The site on this target, a regulatory LuxR family protein from Enterobacterales, mixes aromatic and aliphatic side chains with charged residues and exposed backbone. A binder has to cover the greasy parts while giving a partner to any polar group that it cuts off from water.

Target sequence: MESHFVIWPNRNLFLKSGLTDLLKSKFCNHKFDEQIFVDFSIYNIKLFTNNEWIIFLEKTAMHIILIYDRYMEALANYWMSVSGKITKKVSIRDSYRFLSLNYAREFNHPGRKKLTEVELQVLDLYLAGNSVKEISHRLYTNKKRVYGLLYSLEKKLCIRMKAILVW

Starting binder, a 79-residue minibinder: SRETLNRLLSIIEEAKEDNKGDKEVVKDLKDLQKLVKNGASVTEIDAVLEDFLFKHVRKLSNRIFMKLFKVYKELFNMQ

Predicted starting complex, target first:
């Protein structure tokens, strides 16, 4: 019986190969024809901080499994808590060629508030390397407001902004 | 595989009509169409289709998006 799945983005051949092997060996009884595996690695982080990602989550009829690395764990936790389309997250261990499928515990959804559009814009600009001053100019606001938005981001993502940039 | 690519060409024509007022979307659809007609590999077509779907997710109707995404899934599984 063939197992059909899809990975997006499909830029990591080792991930595809490892996932293919894993699905053949241990999870052959699972149906993945209604699921998308998302390569949620640090190298793809900019794909997940823009409006296109939000619209993708809204448009897809399929359920999403995030395959995340250690640098993306906080963002994976956030997106799983605010989107019903993300049904599972699976960590990738840096030292292994094979995925370590931790059965996703039912994530406790503590009523975490969604990022606002302005907060997402600030996150996107910050990850692009813009200073607080540059962000304030691009958003037609002041530094005090941008610091407040960064603080709100840190609370909602449960991480310090500096930790997102270390990879 | 040929049937999948012929279906992709049909969906591309449909998408061009749906988005005829958007020069960027139409240009990218024409580039994808040329890639398919020029006999590019499944791997290359799949990569370009992937980029197209993400880049234009906001502009595509749900119907066109899902049709293209199903082709993307089929191409992915041919590799």
């Amino acid at each position: 019986m063939e197992s059909h799945f899809v990975i997006w983005p499909n830029r990591n051949l080792f991930l595809k190969s490892g996932l293919t092997d894993l699905l053949k060996s241990k999870f052959c009884n699972h149906k993945f024809d209604e699921q998308i595996f998302v390569d949620f690695s640090i190298y793809n982080i900019k794909l997940f901080t823009n409006n296109e990602w939000i619209i993708f989550l809204e448009k897809t009829a399929m359920h999403i499994i995030l395959i995340y690395d250690r640098y993306m764990e906080a963002l994976a936790n956030y997106w799983m808590s605010v989107s019903g389309k993300i049904t599972k997250k699976v960590s990738i261990r840096d030292s292994y060629r094979f995925l370590s499928l931790n059965y996703a515990r039912e994530f406790n959804h503590p009523g975490r508030k969604k990022l606002t559009e302005v907060e997402l814009q600030v996150l996107d600009l910050y990850l692009a390397g813009n200073s607080v001053k540059e962000i304030s100019h691009r958003l037609y606001t002041n530094k005090k407001r941008v610091y407040g938005l960064l603080y709100s981001l840190e609370k909602k993502l449960c991480i310090r902004m500096k930790a997102i940039l270390v990879w | 595989s040929r049937e999948t690519l012929n279906r992709l060409l049909s969906i591309i024509e449909e998408a061009k009509e749906d988005n005829k007022g958007d020069k960027e979307v139409v240009k990218d659809l024409k580039d994808l169409q040329k890639l398919v007609k020029n006999g590019a590999s499944v791997t290359e077509i799949d990569a370009v289709l992937e980029d197209f779907l993400f880049k234009h997710v906001r502009k595509l109707s749900n119907r066109i998006f899902m049709k293209l995404f199903k082709v993307y899934k089929e191409l992915f599984n041919m590799q």

Every effect described here rests on how a structure prediction model rates the interface, so structures and outcomes alike are computed rather than measured. Edits always refer to the binder, and each candidate is made from and compared with the baseline, the best design so far.

## Candidate 1

F54L/S61I/Q79K changes one residue in helix 3 and two in loops. The starting binder has no reliable placement on the target, so the old residues have no contacts to describe. Predicted binding is reduced, and the start remains the baseline. The candidate's placement is also uncertain, which leaves the decline unexplained.

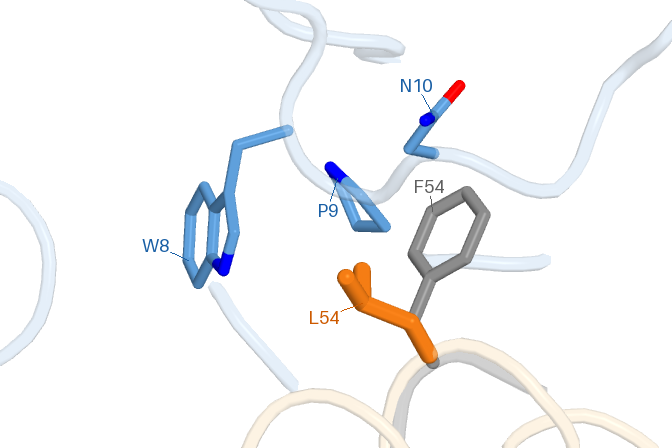
F54L near target W8, P9 and N10, with the old binder overlaid on the new pose, the old side chain gray, the new one orange and target residues blue. In every panel, a dashed line is a polar contact in that particular model; the text follows the consensus of the predictions, so the two can differ.

## Candidate 2

N62D puts a negative charge in helix 4, replacing an asparagine with no assignable contacts. Predicted affinity rises sharply, and this becomes the baseline. The binder now has a defined pose, in which D62 forms a salt bridge with target K59. Since aspartate and asparagine are nearly the same size, the charge pairing is probably what helps settle the binder on the site.

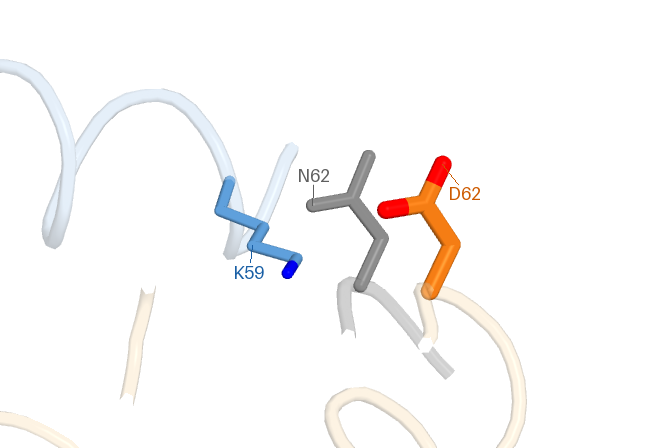
N62D with target K59.

## Candidate 3

N77Q lengthens a helix 4 amide that only brushes target S3, H4 and F5. The predicted effect is strongly negative. Q77 rests against target H4 and hydrogen-bonds to the backbone of target F5, while binder Y72 loses its packing against target V6. These changes do not readily explain so large a drop, but they show that an added hydrogen bond need not improve a design.

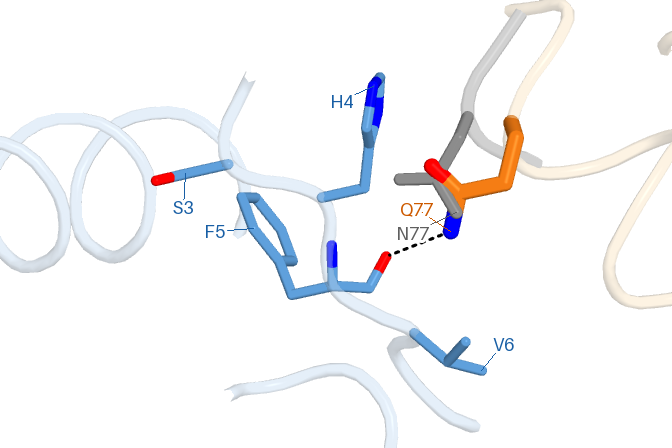
N77Q with target S3, H4, F5 and V6.

## Candidate 4

V57T/M66Q/N77Q combines that glutamine with two polar replacements. In helix 3, binder V57 lies against target I55, F56 and K59, with a backbone hydrogen bond to the last. In helix 4, M66 meets target T60, and N77 grazes target residues 3 to 5. The candidate is far inferior by the score and has no dependable pose. Lost nonpolar contact may contribute, although N77Q is already costly alone on this baseline.

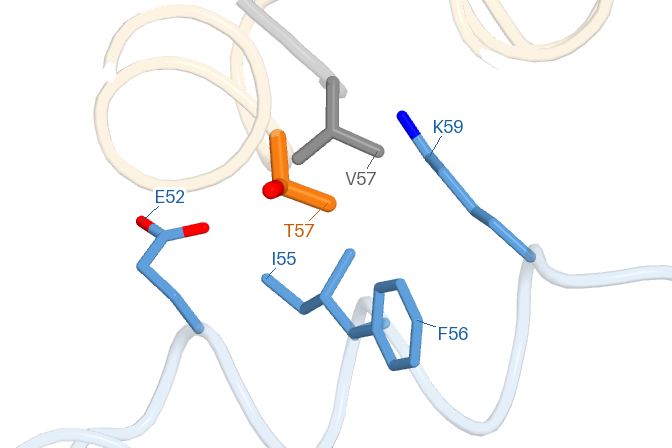
V57T with target E52, I55, F56 and K59.

## Candidate 5

F54L/R58K/F69W alters both helices. Binder F54 nestles among target W8, E52, W53 and F56, binder R58 forms a salt bridge with target E52, and binder F69 covers target T60 and M62. Predicted affinity falls steeply, and the placement becomes uncertain. Leucine offers less surface to the aromatic cluster, lysine changes the geometry of the charge pair, and tryptophan needs more room. Any of these could be responsible.

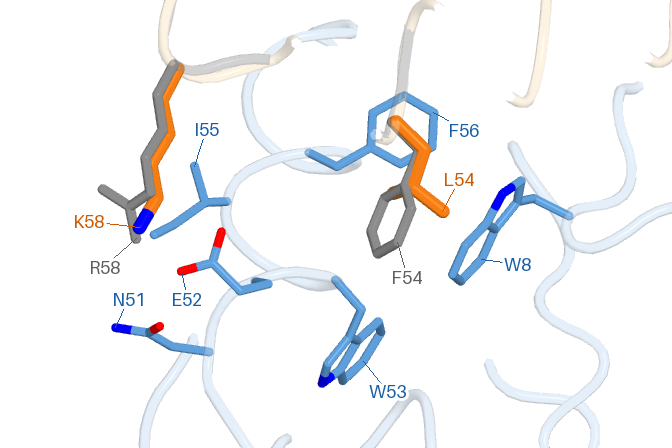
F54L/R58K overlaid on the baseline pose, near target W8, E52, W53 and F56.

## Candidate 6

E50R/V57L/Q79R introduces two arginines and a larger aliphatic residue. Binder E50, in helix 3, lies against target W8, binder V57 against target I55, F56 and K59, and the terminal Q79 lightly touches target N10 and K16. Predicted binding is greatly reduced, with no credible pose. Repulsion is a plausible factor, as the arginines would sit near target R11 and K16, but neither is tested alone.

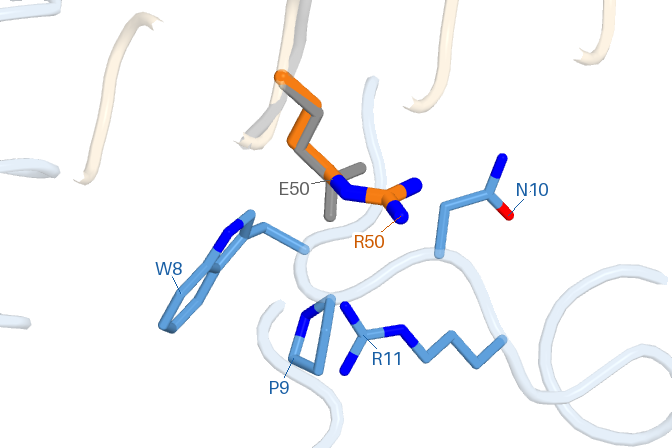
E50R overlaid on the baseline pose, near target W8, P9, N10 and R11.

## Candidate 7

V57Y/F65Q/F69Y changes three nonpolar contacts. Binder V57 and, from helix 4, F65 share target F56 and K59, while binder F65 and F69 share target T60. The predicted effect is strongly negative, and the model cannot place the binder with confidence. Replacing the F65 ring with an amide could leave this patch poorly covered, though the two tyrosines cannot be judged separately here.

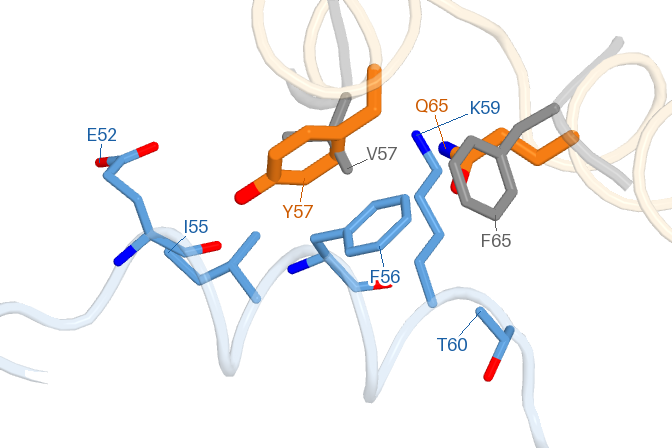
V57Y/F65Q overlaid on the baseline pose, near target E52, I55, F56, K59 and T60.

## Candidate 8

F54Y/F76H/Q79Y gives each position a ring with a polar group. Binder F54 occupies the target's W8, W53 and F56 cluster. Binder F76, in helix 4, contacts target F5, V6, I7, N10 and K16, and Q79 skims the last two. Predicted affinity drops a long way, and no clear pose remains. A hydroxyl at position 54 might be buried without a partner, but the cause is not isolated.

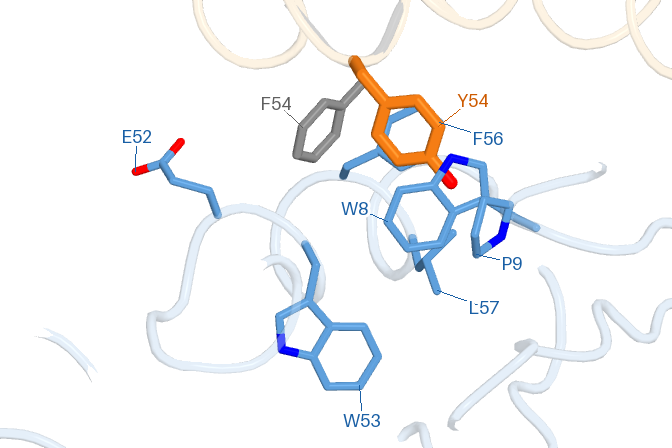
F54Y overlaid on the baseline pose, near target W8, E52, W53 and F56.

## Candidate 9

S61T/F76H/N77Q replaces a loop serine that just reaches target K59, the phenylalanine lying along target F5 to I7, and the asparagine grazing target S3 to F5. Predicted binding is improved, and all three edits enter the baseline.

H76 keeps contact with target V6, I7 and N10 and adds hydrogen bonds to N10 and the I7 backbone. Binder D46 also gains a hydrogen bond to target N10. Binder T61 remains peripheral, and Q77 leans on target H4. Histidine plausibly suits this strand and loop because it can both pack and hydrogen-bond, although the gain belongs to the combination. N77Q, harmful alone, is tolerated in this company.

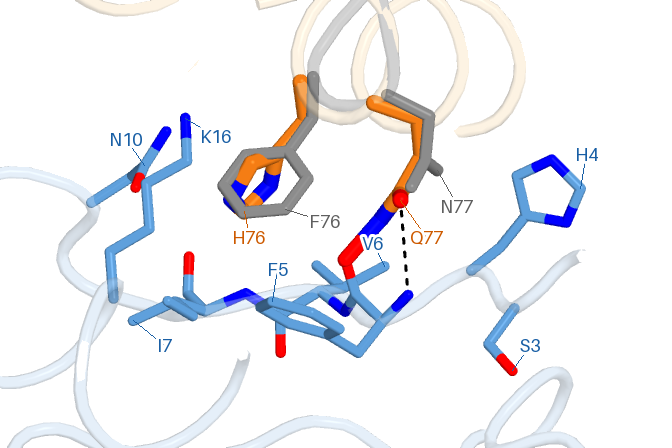
F76H/N77Q with target H4, F5, V6, I7, N10 and K16.

## Candidate 10

H76F restores phenylalanine in place of the histidine that hydrogen-bonds to target I7 and N10. By the score it is far inferior, and the pose is no longer reliable. This single reversal shows that the baseline depends on H76, probably through its ring nitrogens. Phenylalanine supports a pose in candidate 2, so the requirement appears to depend on the accompanying T61 or Q77.

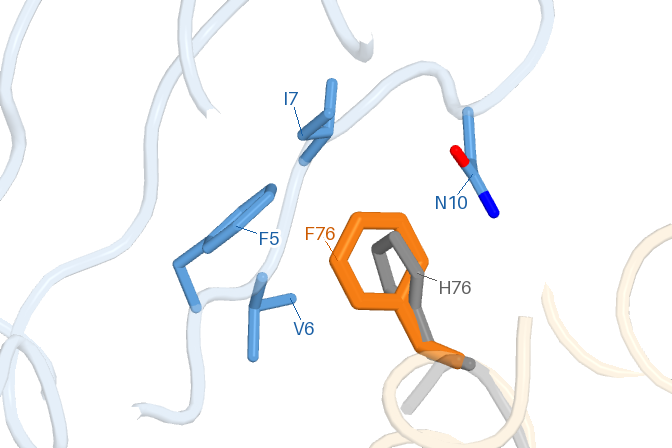
H76F overlaid on the baseline pose, near target F5, V6, I7 and N10.

## Candidate 11

K16L/V57T/H76F pairs the same reversal with two other edits. The binder's own K16, in helix 1, has no consistent target contact, and its V57 now rests on target F56 and K59. Predicted affinity falls heavily, without a trustworthy pose. H76F alone produces such a loss, so little can be learned about the other two.

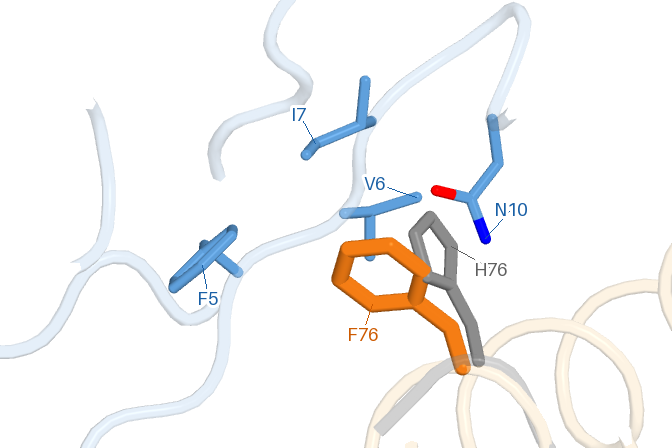
H76F overlaid on the baseline pose, beside target F5, V6, I7 and N10.

## Candidate 12

D51N neutralizes a helix 3 aspartate that forms a salt bridge with target R11. Predicted binding is much reduced, and the binder loses its defined placement. Asparagine keeps the shape and can still hydrogen-bond, so the missing charge is the likely cause. This mirrors position 62, where an acid also outperforms its amide opposite a basic target residue.

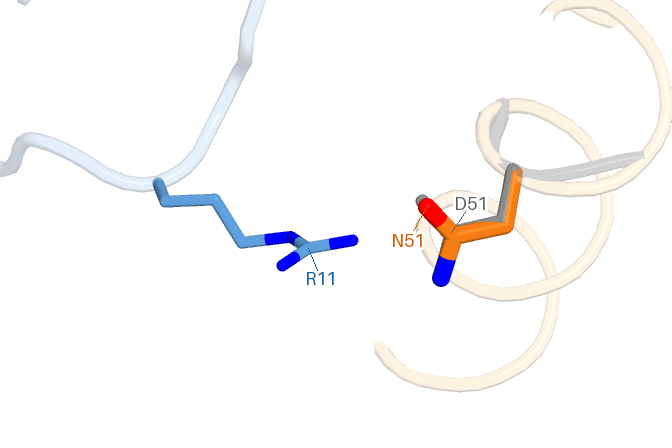
D51N overlaid on the baseline pose, near target R11.

## Candidate 13

M66Q exchanges the methionine lying against target T60 for a polar residue of similar length. The predicted effect is negative, though the binder stays docked. Q66 hydrogen-bonds to the backbone of target K59, and the backbone of binder A47 gains a hydrogen bond to target R11, while binder Q77 leaves target H4. The new bonds apparently fail to repay the lost packing.

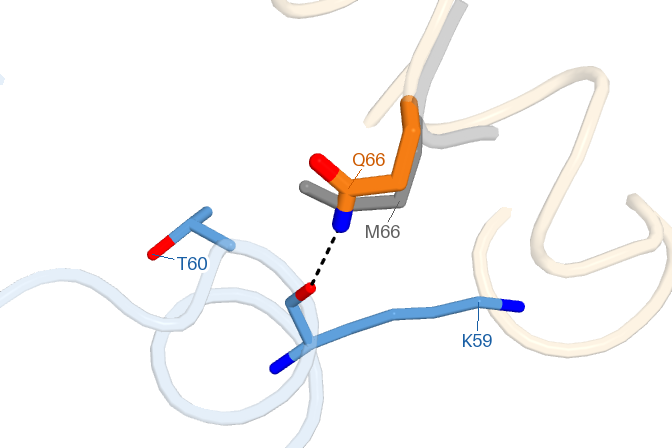
M66Q with target K59 and T60.

## Candidate 14

Q79M makes the binder's last residue nonpolar, replacing a glutamine in only faint contact with target N10 and K16. Predicted affinity falls sharply, and no convincing pose is found. Methionine may be a poor neighbor for these polar residues, but such light contacts do not account for the size of the loss.

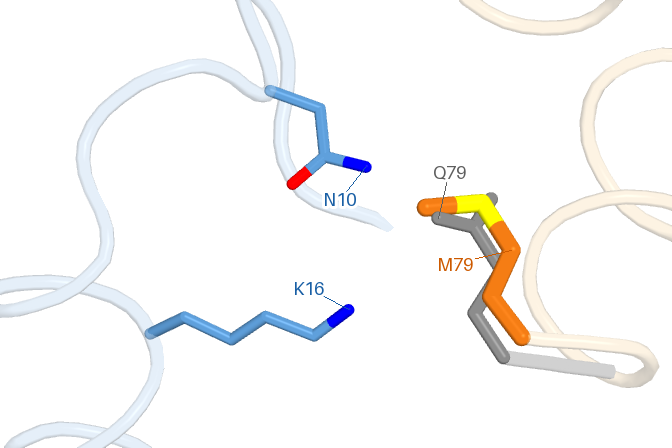
Q79M with target N10 and K16.

## Candidate 15

V57T/M66Q/H76F changes the binder residues facing target F56 and K59, target T60, and target V6, I7 and N10, respectively. The result is far inferior by the score, with an uncertain placement. Two of these edits are already unfavorable singly, so the outcome gives no separate verdict on threonine at position 57.

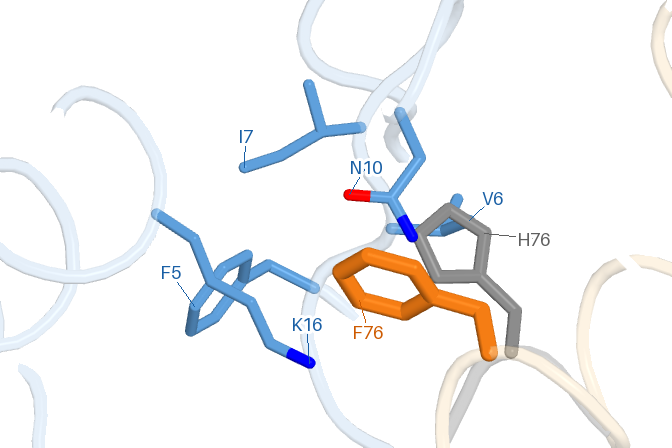
H76F with target F5, V6, I7, N10 and K16.

## Candidate 16

Y72F removes the hydroxyl from a helix 4 tyrosine that contacts target V6 and hydrogen-bonds to the backbone of target I7. The predicted effect is large and negative, and the pose becomes unreliable. With the ring retained, the lost hydrogen bond is the natural explanation. Like H76, this residue seems to need a polar group to meet the target strand.

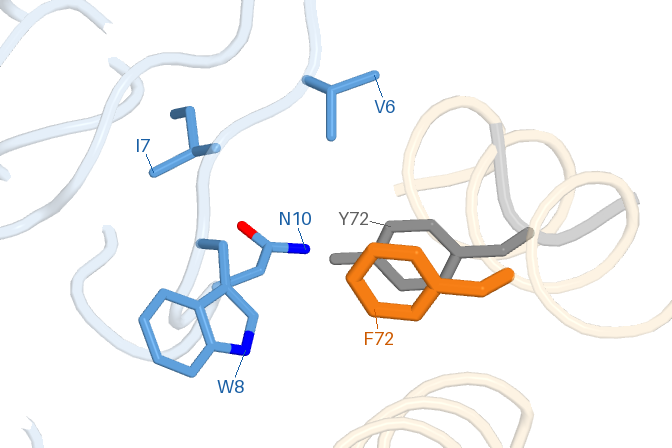
Y72F with target V6, I7, W8 and N10.

## Candidate 17

V57Y places a large aromatic residue where valine touches target F56 and K59 and makes a backbone hydrogen bond to the latter. Predicted affinity rises, and the edit joins the baseline. Y57 spreads over target I55, F56 and K59 and hydrogen-bonds to both the side chain and backbone of target E52, although binder L60 loses a backbone hydrogen bond to target K59.

The ring probably covers more of the target helix while carrying its hydroxyl to a partner. This suggests that the loss in candidate 7 comes from the edits at 65 and 69, or from the different baseline.

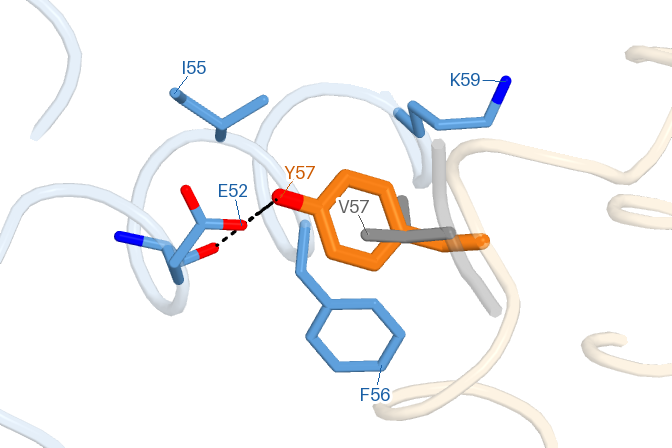
V57Y with target E52, I55, F56 and K59.

## Candidate 18

F69W enlarges the helix 4 ring that sits among target V6, I36, T60 and M62. Predicted binding is greatly reduced, so the baseline stands. The binder adopts a different pose, with W69 against target Y71, I159, A163 and W167 and hydrogen-bonded to the A163 backbone. The original hollow may be too tight for an indole, and the contacts made elsewhere do not compensate.

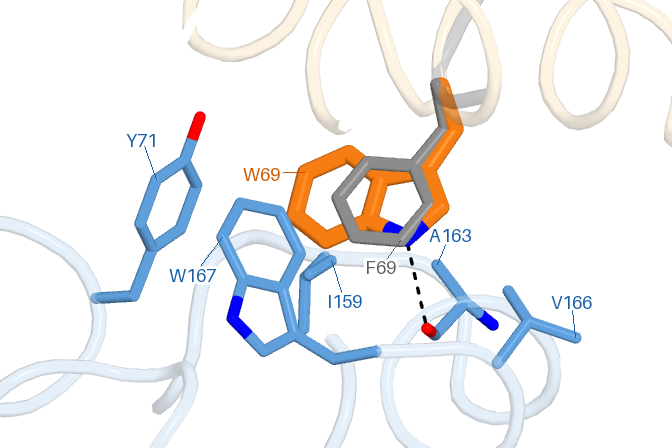
F69W with the old binder overlaid on the new pose, near target Y71, I159, A163 and W167.

## What the target favors

The best design is candidate 17, which carries V57Y/S61T/N62D/F76H/N77Q. It has a confidently modelled interface and is far superior to the start in predicted binding.

Final binder: SRETLNRLLSIIEEAKEDNKGDKEVVKDLKDLQKLVKNGASVTEIDAVLEDFLFKHYRKLTDRIFMKLFKVYKELHQMQ

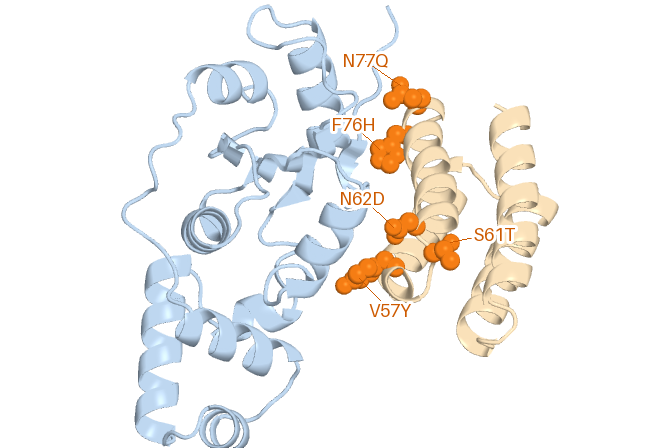
The final complex, with the target pale blue, the binder pale orange and side chains that differ from the start as orange spheres.

The predictions favor a nonpolar core supplied by binder helices 3 and 4. Binder F54 fits among target W8, L47, W53 and F56, binder L53 and F65 cover target F56, and binder F69 sits against target V6, I36, T60 and M62. Tryptophan at 69 and glutamine at 66 are each disfavored. The case for keeping F54 and F65 is less direct, resting on their contacts and on combined edits.

Around that core, the predictions favor complementary charges. Binder D62 pairs with target K59 and binder D51 with target R11, and the matching amide is much worse at either position. The final model also pairs binder E50 with target R11 and binder R58 with target E52, though neither is tested alone.

Where polar target groups border the packing surface, the favored residues are rings that also hydrogen-bond: binder Y57 toward target E52, binder Y72 toward the backbone of target I7, and binder H76 toward that backbone and target N10. In this design, the predictions argue against phenylalanine at 72 or 76 and methionine at 79. They also argue against judging an edit by its added hydrogen bonds alone, or assuming that its effect will carry over to another combination.